Student: The target is an outer membrane protein beta-barrel domain-containing protein.

Target sequence: MTKNKLFVLGVFAFCNTVFSQENAVVNYPQVKGYFAVLHPIVTVNRDETLYNFSDSYTVGFPTGINVLKNDRFGYSFEVVPFIKTVDGKDKVANVLFHPGLLFRYKHGFTFVSRLAFETGGRYGFTAVFNKVIVKSKDVSYFVATPLPVRFGNEHPPSIGVGIQFGATF

Starting binder: SDFEENKKRVISKLKMFKSILSSILEEYESDDDSDDDDDDDVIDILRVMIMQLDILIKILEAL

In silico complex, binder last:
Amino acid sequence: MTKNKLFVLGVFAFCNTVFSQENAVVNYPQVKGYFAVLHPIVTVNRDETLYNFSDSYTVGFPTGINVLKNDRFGYSFEVVPFIKTVDGKDKVANVLFHPGLLFRYKHGFTFVSRLAFETGGRYGFTAVFNKVIVKSKDVSYFVATPLPVRFGNEHPPSIGVGIQFGATF
Amino acid sequence: SDFEENKKRVISKLKMFKSILSSILEEYESDDDSDDDDDDDVIDILRVMIMQLDILIKILEAL
Repeated sequence: MTKNKLFVLGVFAFCNTVFSQENAVVNYPQVKGYFAVLHPIVTVNRDETLYNFSDSYTVGFPTGINVLKNDRFGYSFEVVPFIKTVDGKDKVANVLFHPGLLFRYKHGFTFVSRLAFETGGRYGFTAVFNKVIVKSKDVSYFVATPLPVRFGNEHPPSIGVGIQFGATF
Repeated sequence: SDFEENKKRVISKLKMFKSILSSILEEYESDDDSDDDDDDDVIDILRVMIMQLDILIKILEAL
């Protein structure tokens, strides 16, 4: 057997060993932590459309925990500081408390239904569409699209959209 | 149990992040001779990020 054929067989055997692992039973419930960056894009209410890049820039840093009850369901607790930049000055503009329910689907897709409570006085709910894009042994990476709906604090009801990138550990 | 081990693992990682942020915060707070007003903004951000970690740790400990 030539040197190249031994190498190819070795790589093939290694790949089969790594990717042909026995089906492991996932032990539920599980706890995972995560950290993310949330980039709001646009918010619309009856009076106006507010783009995140027009007068100021806001970014959120979601951190949370997920309790996975089974392959289909879990719950989540998330806290999001928002940092707002105006004229080169950065301030903590808002802190969002974001408890939620996880509806888990195949292929790393999760729909998340969250209640929202903000230190700025707004409240409401957020629909989130979450997709795992990279799995590794200890960390998974995801992209998500939150759709926040907000009420209160003497502002009209609003709906927004953002993009979120994060890691689960 | 596996749940308690996962909970401890996540708490440990959150505490590690908090320790790193706290060390950075201490460096900013100890620099009394700085004329840079931007240090106050960074201090506020670090404090809020530490607070978010503390909240999550407390939730985990209650589970």

All structures and binding changes here are computed predictions, not laboratory measurements.

Is K13E/L56P predicted to hurt binding?

Tutor: Yes, severely. The binder's Lys13, in helix 1, lies against target Phe169, and its Leu56, in helix 2, against target Thr63 and Gly64. The variant has no reliable placement. Proline probably disrupts the helix, but the charge reversal may matter too.

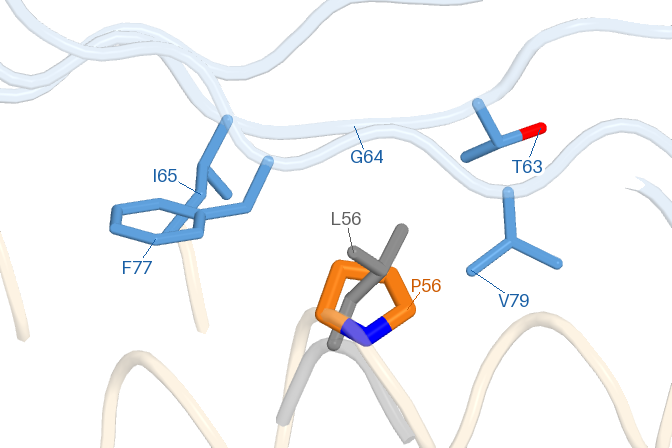
L56P near target Thr63 and Gly64, with the old side chain gray, the new one orange and target residues blue. These views use one predicted model apiece and draw its polar contacts as dashes; the discussion ignores those that don't recur across predictions.

Student: Is predicted binding lower or higher after V48M?

Tutor: Much lower. Val48, in helix 2, nestles against target Pro81 and Val92, and with methionine no dependable complex emerges. Both are hydrophobic, so the longer chain probably does not fit.

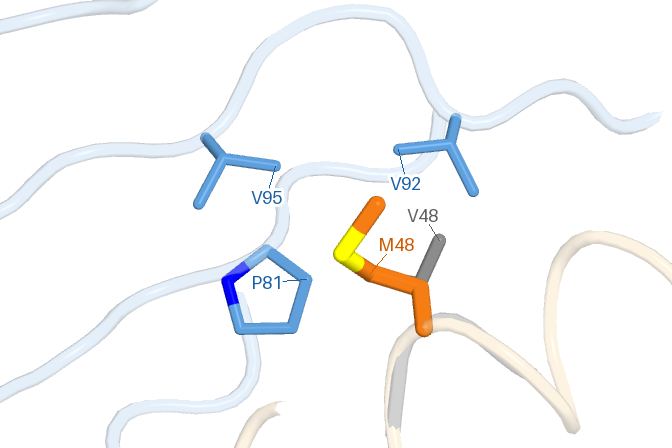
V48M beside target Pro81, Val92 and Val95.

Student: True or false: K13Y would favor binding.

Tutor: False; it is predicted to disfavor it. Tyrosine keeps the contact with target Phe169, adds Val18 and Gln21, and hydrogen-bonds to Gln21. Those gains leave the decline unexplained.

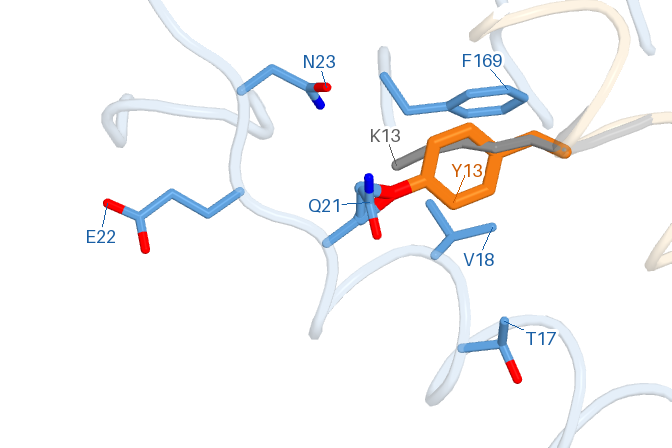
K13Y near target Val18, Gln21 and Phe169, with the old binder overlaid on the new pose.

Student: Is the V48W variant a stronger or weaker binder?

Tutor: A far weaker one, as modelled. Valine's fit against target Pro81 and Val92 gives way to an uncertain placement. Like methionine, tryptophan seems too large here.

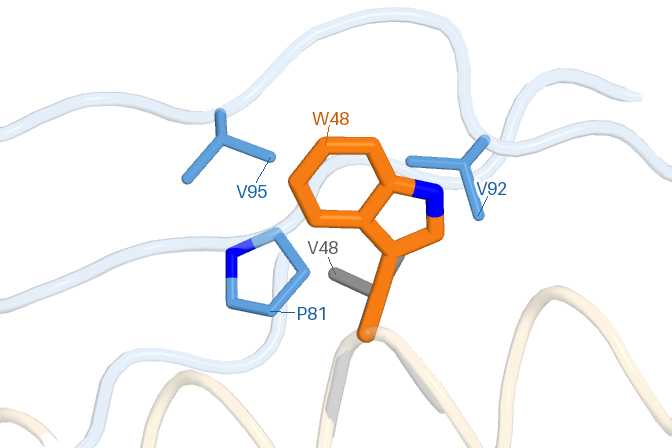
V48W near target Pro81 and Val92, with the variant overlaid on the earlier pose.

Student: Does L14R hurt binding?

Tutor: Yes, the predicted loss is large. Leu14, in helix 1, rests on target Phe169, and the arginine variant finds no convincing position. A charge is probably costly on this nonpolar surface.

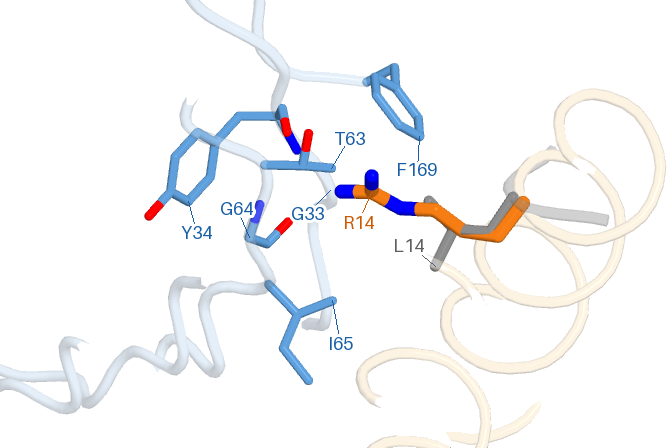
L14R near target Ile65 and Phe169, with the variant overlaid on the earlier pose.

Student: Does M49V lower or raise predicted binding?

Tutor: It lowers it. Met49, in helix 2, reaches target Phe61 in a loop, whereas valine only grazes Pro81. Unlike its neighbor, this position appears to need reach.

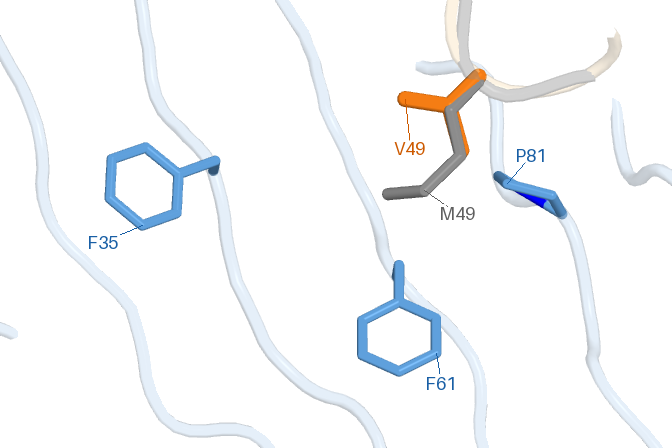
M49V near target Phe61 and Pro81.

Student: True or false: D41E/L53R would favor binding.

Tutor: False; predicted binding is about the same. In helix 2, Asp41 touches target Asp90. Glutamate keeps that contact, hydrogen-bonds to Asp90's backbone and forms a salt bridge with target Lys89. However, it sits near Asp90's like charge, and binder Leu14 loses Phe169, so the effects may cancel. Either residue at 53 merely brushes target Thr63.

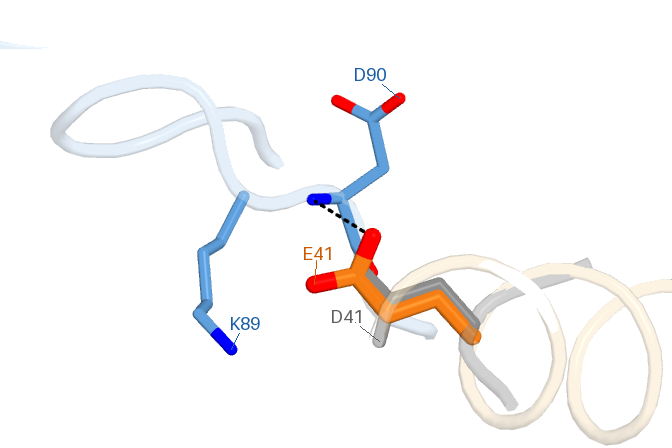
D41E beside target Lys89 and Asp90.

Student: Does D41N alone make a stronger or weaker binder?

Tutor: Neither, by prediction. Asparagine still touches target Asp90, sheds the negative charge and hydrogen-bonds to that residue's backbone. Polar adjustments here seem to count for little.

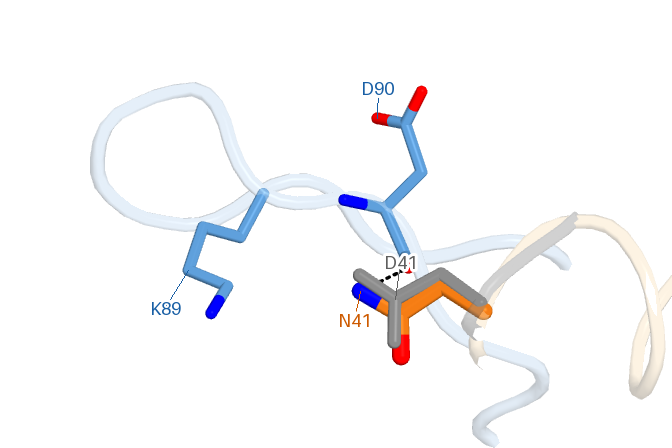
D41N beside target Lys89 and Asp90, with the old binder overlaid on the new pose.

Student: Is S30N expected to hurt binding?

Tutor: No, it is essentially unchanged. Neither serine nor asparagine at this helix 1 position keeps contact with the target. The starting sequence remains the working design.

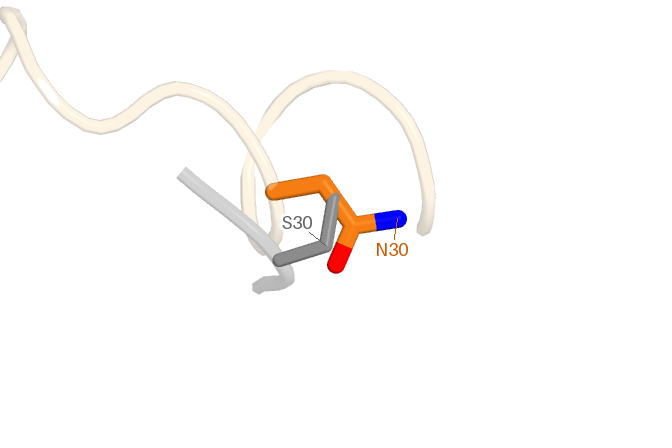
S30N, with no target residue close enough to draw.

Student: Is predicted binding lower or higher after M49F?

Tutor: Higher. Phenylalanine keeps methionine's contact with target Phe61 and adds Pro81. Its broad ring plausibly suits aromatic and proline surfaces, spanning a gap that valine cannot. Meanwhile, binder Ile45 takes over from Asp41 against target Asp90. M49F joins the working design.

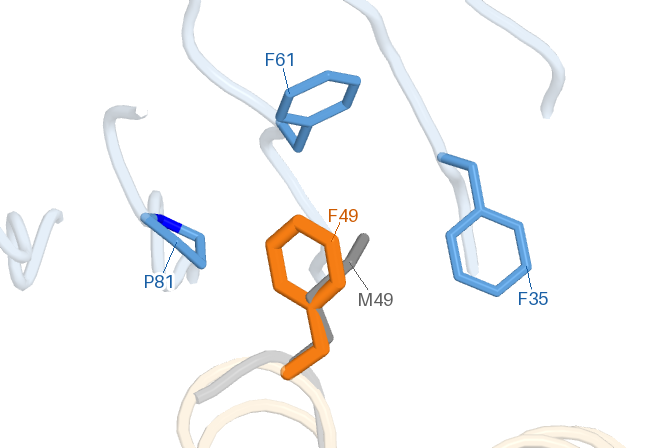
M49F near target Phe61 and Pro81.

Student: True or false: L14I/F49I would favor binding to the target.

Tutor: False; it is predicted to disfavor binding strongly. Leu14's contact with target Phe169 and Phe49's with Phe61 and Pro81 give way to an unreliable complex. Isoleucine at 49 may fall short as valine does, but the two replacements cannot be separated.

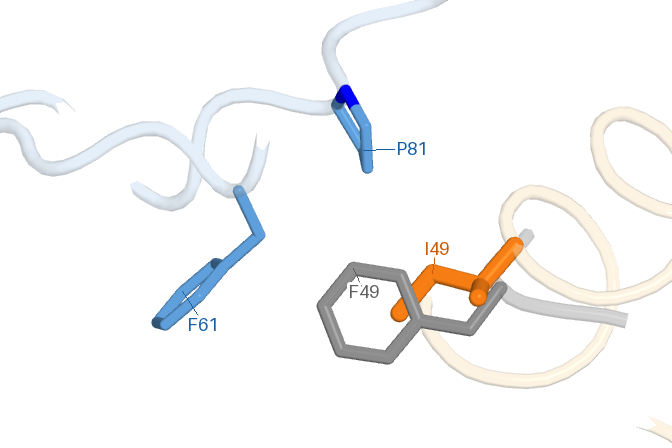
F49I near target Phe61 and Pro81.

Student: Is I45T/I59K a stronger or weaker binder than the working design?

Tutor: Much weaker, in the prediction. Along helix 2, Ile45 meets target Ile83, Asp90 and Val92, while Ile59 meets Ile65 and Phe77. The variant has no trustworthy placement. Both replacements put polar groups on largely greasy patches, and either could be responsible.

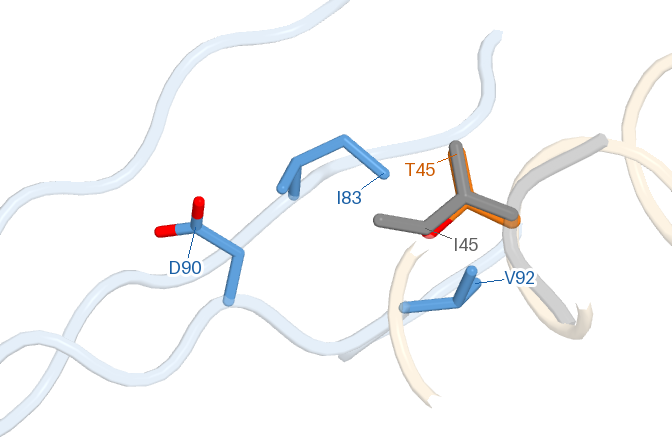
I45T near target Ile83, Asp90 and Val92, with the variant overlaid on the earlier pose.

Student: Does M51F hurt binding?

Tutor: No, predicted binding hardly moves. Met51, in helix 2, has no lasting target contact in the working design. Phenylalanine reaches target Phe97, but binder Ile45 loses Val92, perhaps an even trade. Met51 stays.

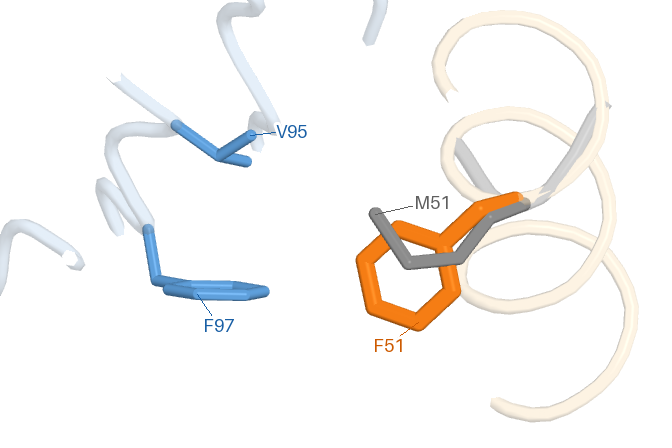
M51F near target Val95 and Phe97.

Student: Is predicted binding lower or higher with F3M/L56F?

Tutor: Far lower. Phe3, early in helix 1, covers target Pro29 and Val31, and Leu56 fits against target Thr63, Gly64 and Val79. The variant cannot be placed with confidence. Losing the ring at 3, crowding the interface at 56, or both might explain it.

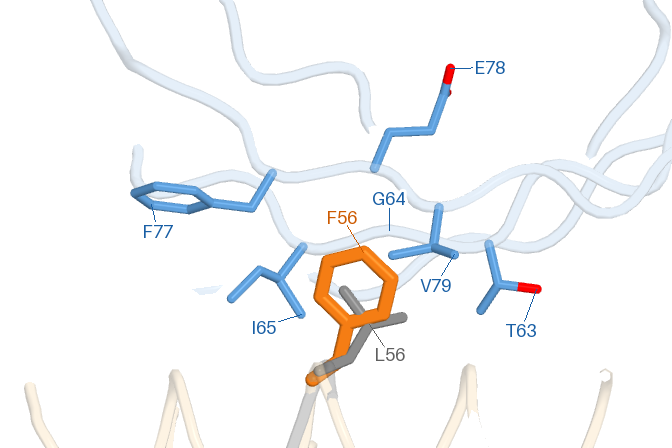
L56F near target Thr63, Gly64 and Val79, with the variant overlaid on the earlier pose.

Student: True or false: N6Q/L53H would favor binding.

Tutor: True, by prediction. Asn6, in helix 1, only skims target Gln30 and Val31. The longer glutamine settles against both and hydrogen-bonds to Val31's backbone. Histidine at 53, like leucine, scarcely meets target Thr63. The contacts point toward Gln6, though neither replacement is tested alone. Both enter the working design.

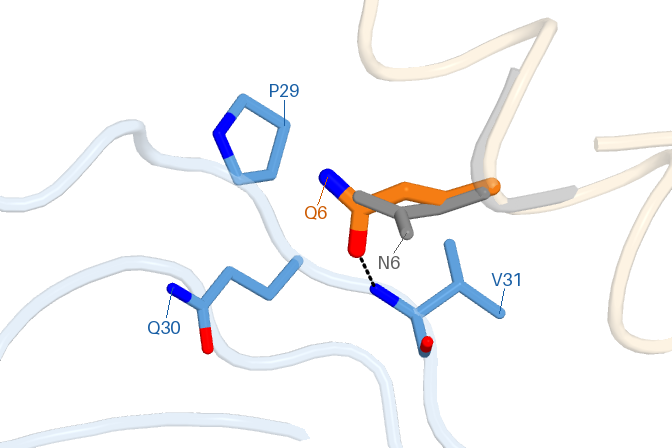
N6Q beside target Pro29, Gln30 and Val31.

Student: Does L60V make a stronger or weaker binder?

Tutor: Neither; it is modelled as equivalent. Near the end of helix 2, valine touches target Ile65 just as leucine does, so a smaller hydrophobe seems sufficient. Elsewhere, gains such as binder Leu14 on target Phe169 accompany losses such as binder Arg9's hydrogen bond to target Val31. Leu60 stays.

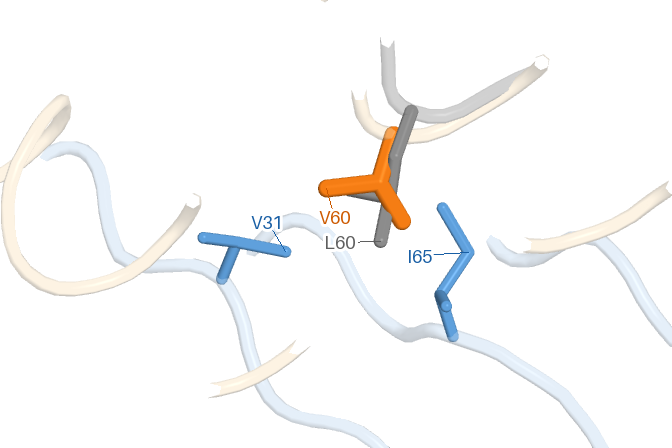
L60V with target Ile65 and Val31.

Student: Is K13V/L14F predicted to hurt binding?

Tutor: No, it is essentially unchanged. Valine keeps lysine's contact with target Phe169. Leu14 only grazes target Thr63 and Phe169 in the working design, whereas phenylalanine lies against both and Ile65. But binder Gln6 and Val10 lose packing on target Val31, and Arg9 loses its hydrogen bond there, possibly offsetting the gain. Neither replacement is kept.

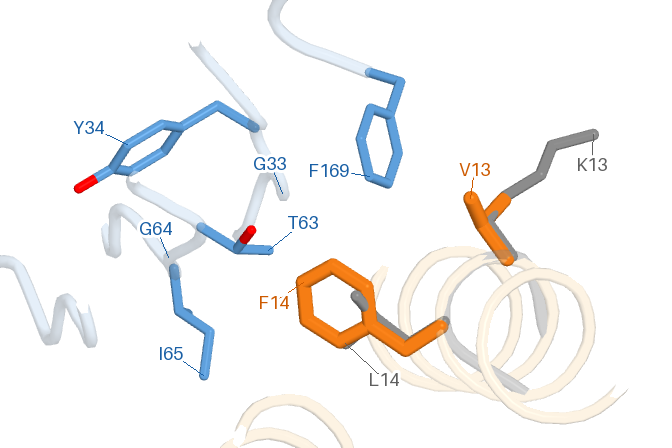
L14F/K13V near target Thr63, Ile65 and Phe169, with the old binder overlaid on the new pose.

Student: Which design comes out best overall?

Tutor: The one carrying N6Q/M49F/L53H, which has a confidently modelled interface and is predicted to bind better than the start.

Its sequence is: SDFEEQKKRVISKLKMFKSILSSILEEYESDDDSDDDDDDDVIDILRVFIMQHDILIKILEAL

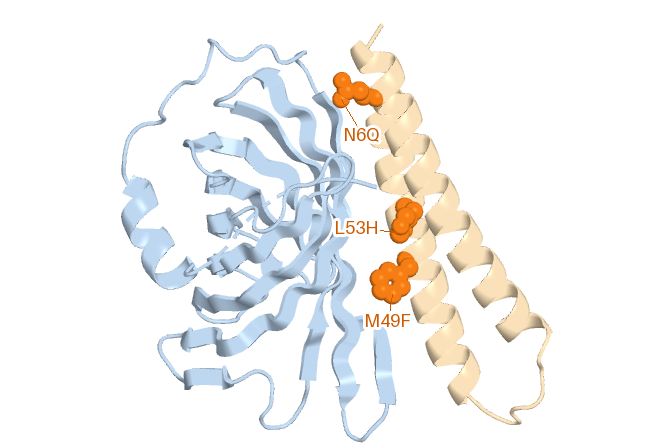
The final complex, with the target pale blue, the binder pale orange and side chains that differ from the start as orange spheres.

Student: What does this target want from a binder?

Tutor: The predictions favor two helices laying mostly hydrophobic side chains across its strands. On helix 2, they favor a compact valine at 48 against target Pro81 and Val92, and an aromatic ring at 49 spanning Phe61 and Pro81. Binder Ile45, Ile55, Leu56, Ile59 and Leu60 extend the nonpolar face. Within it, Gln52, never varied, hydrogen-bonds to target Thr63 and the backbones of Phe61 and Val79.

On helix 1, Phe3 and Val10 pack around target Val31, while Gln6 and Arg9 hydrogen-bond to its backbone. Lys13 and Phe17 meet target Phe169, and nearby position 14 appears to need a nonpolar residue.

The predictions disfavor bulk at 48, a short side chain at 49, arginine at 14 and tyrosine at 13. Paired replacements also suggest, less firmly, avoiding proline or phenylalanine at 56 and polar groups at 45 or 59. The changes tried at 30, 41, 51 and 60 make little predicted difference, and a new contact does not by itself mean stronger predicted binding.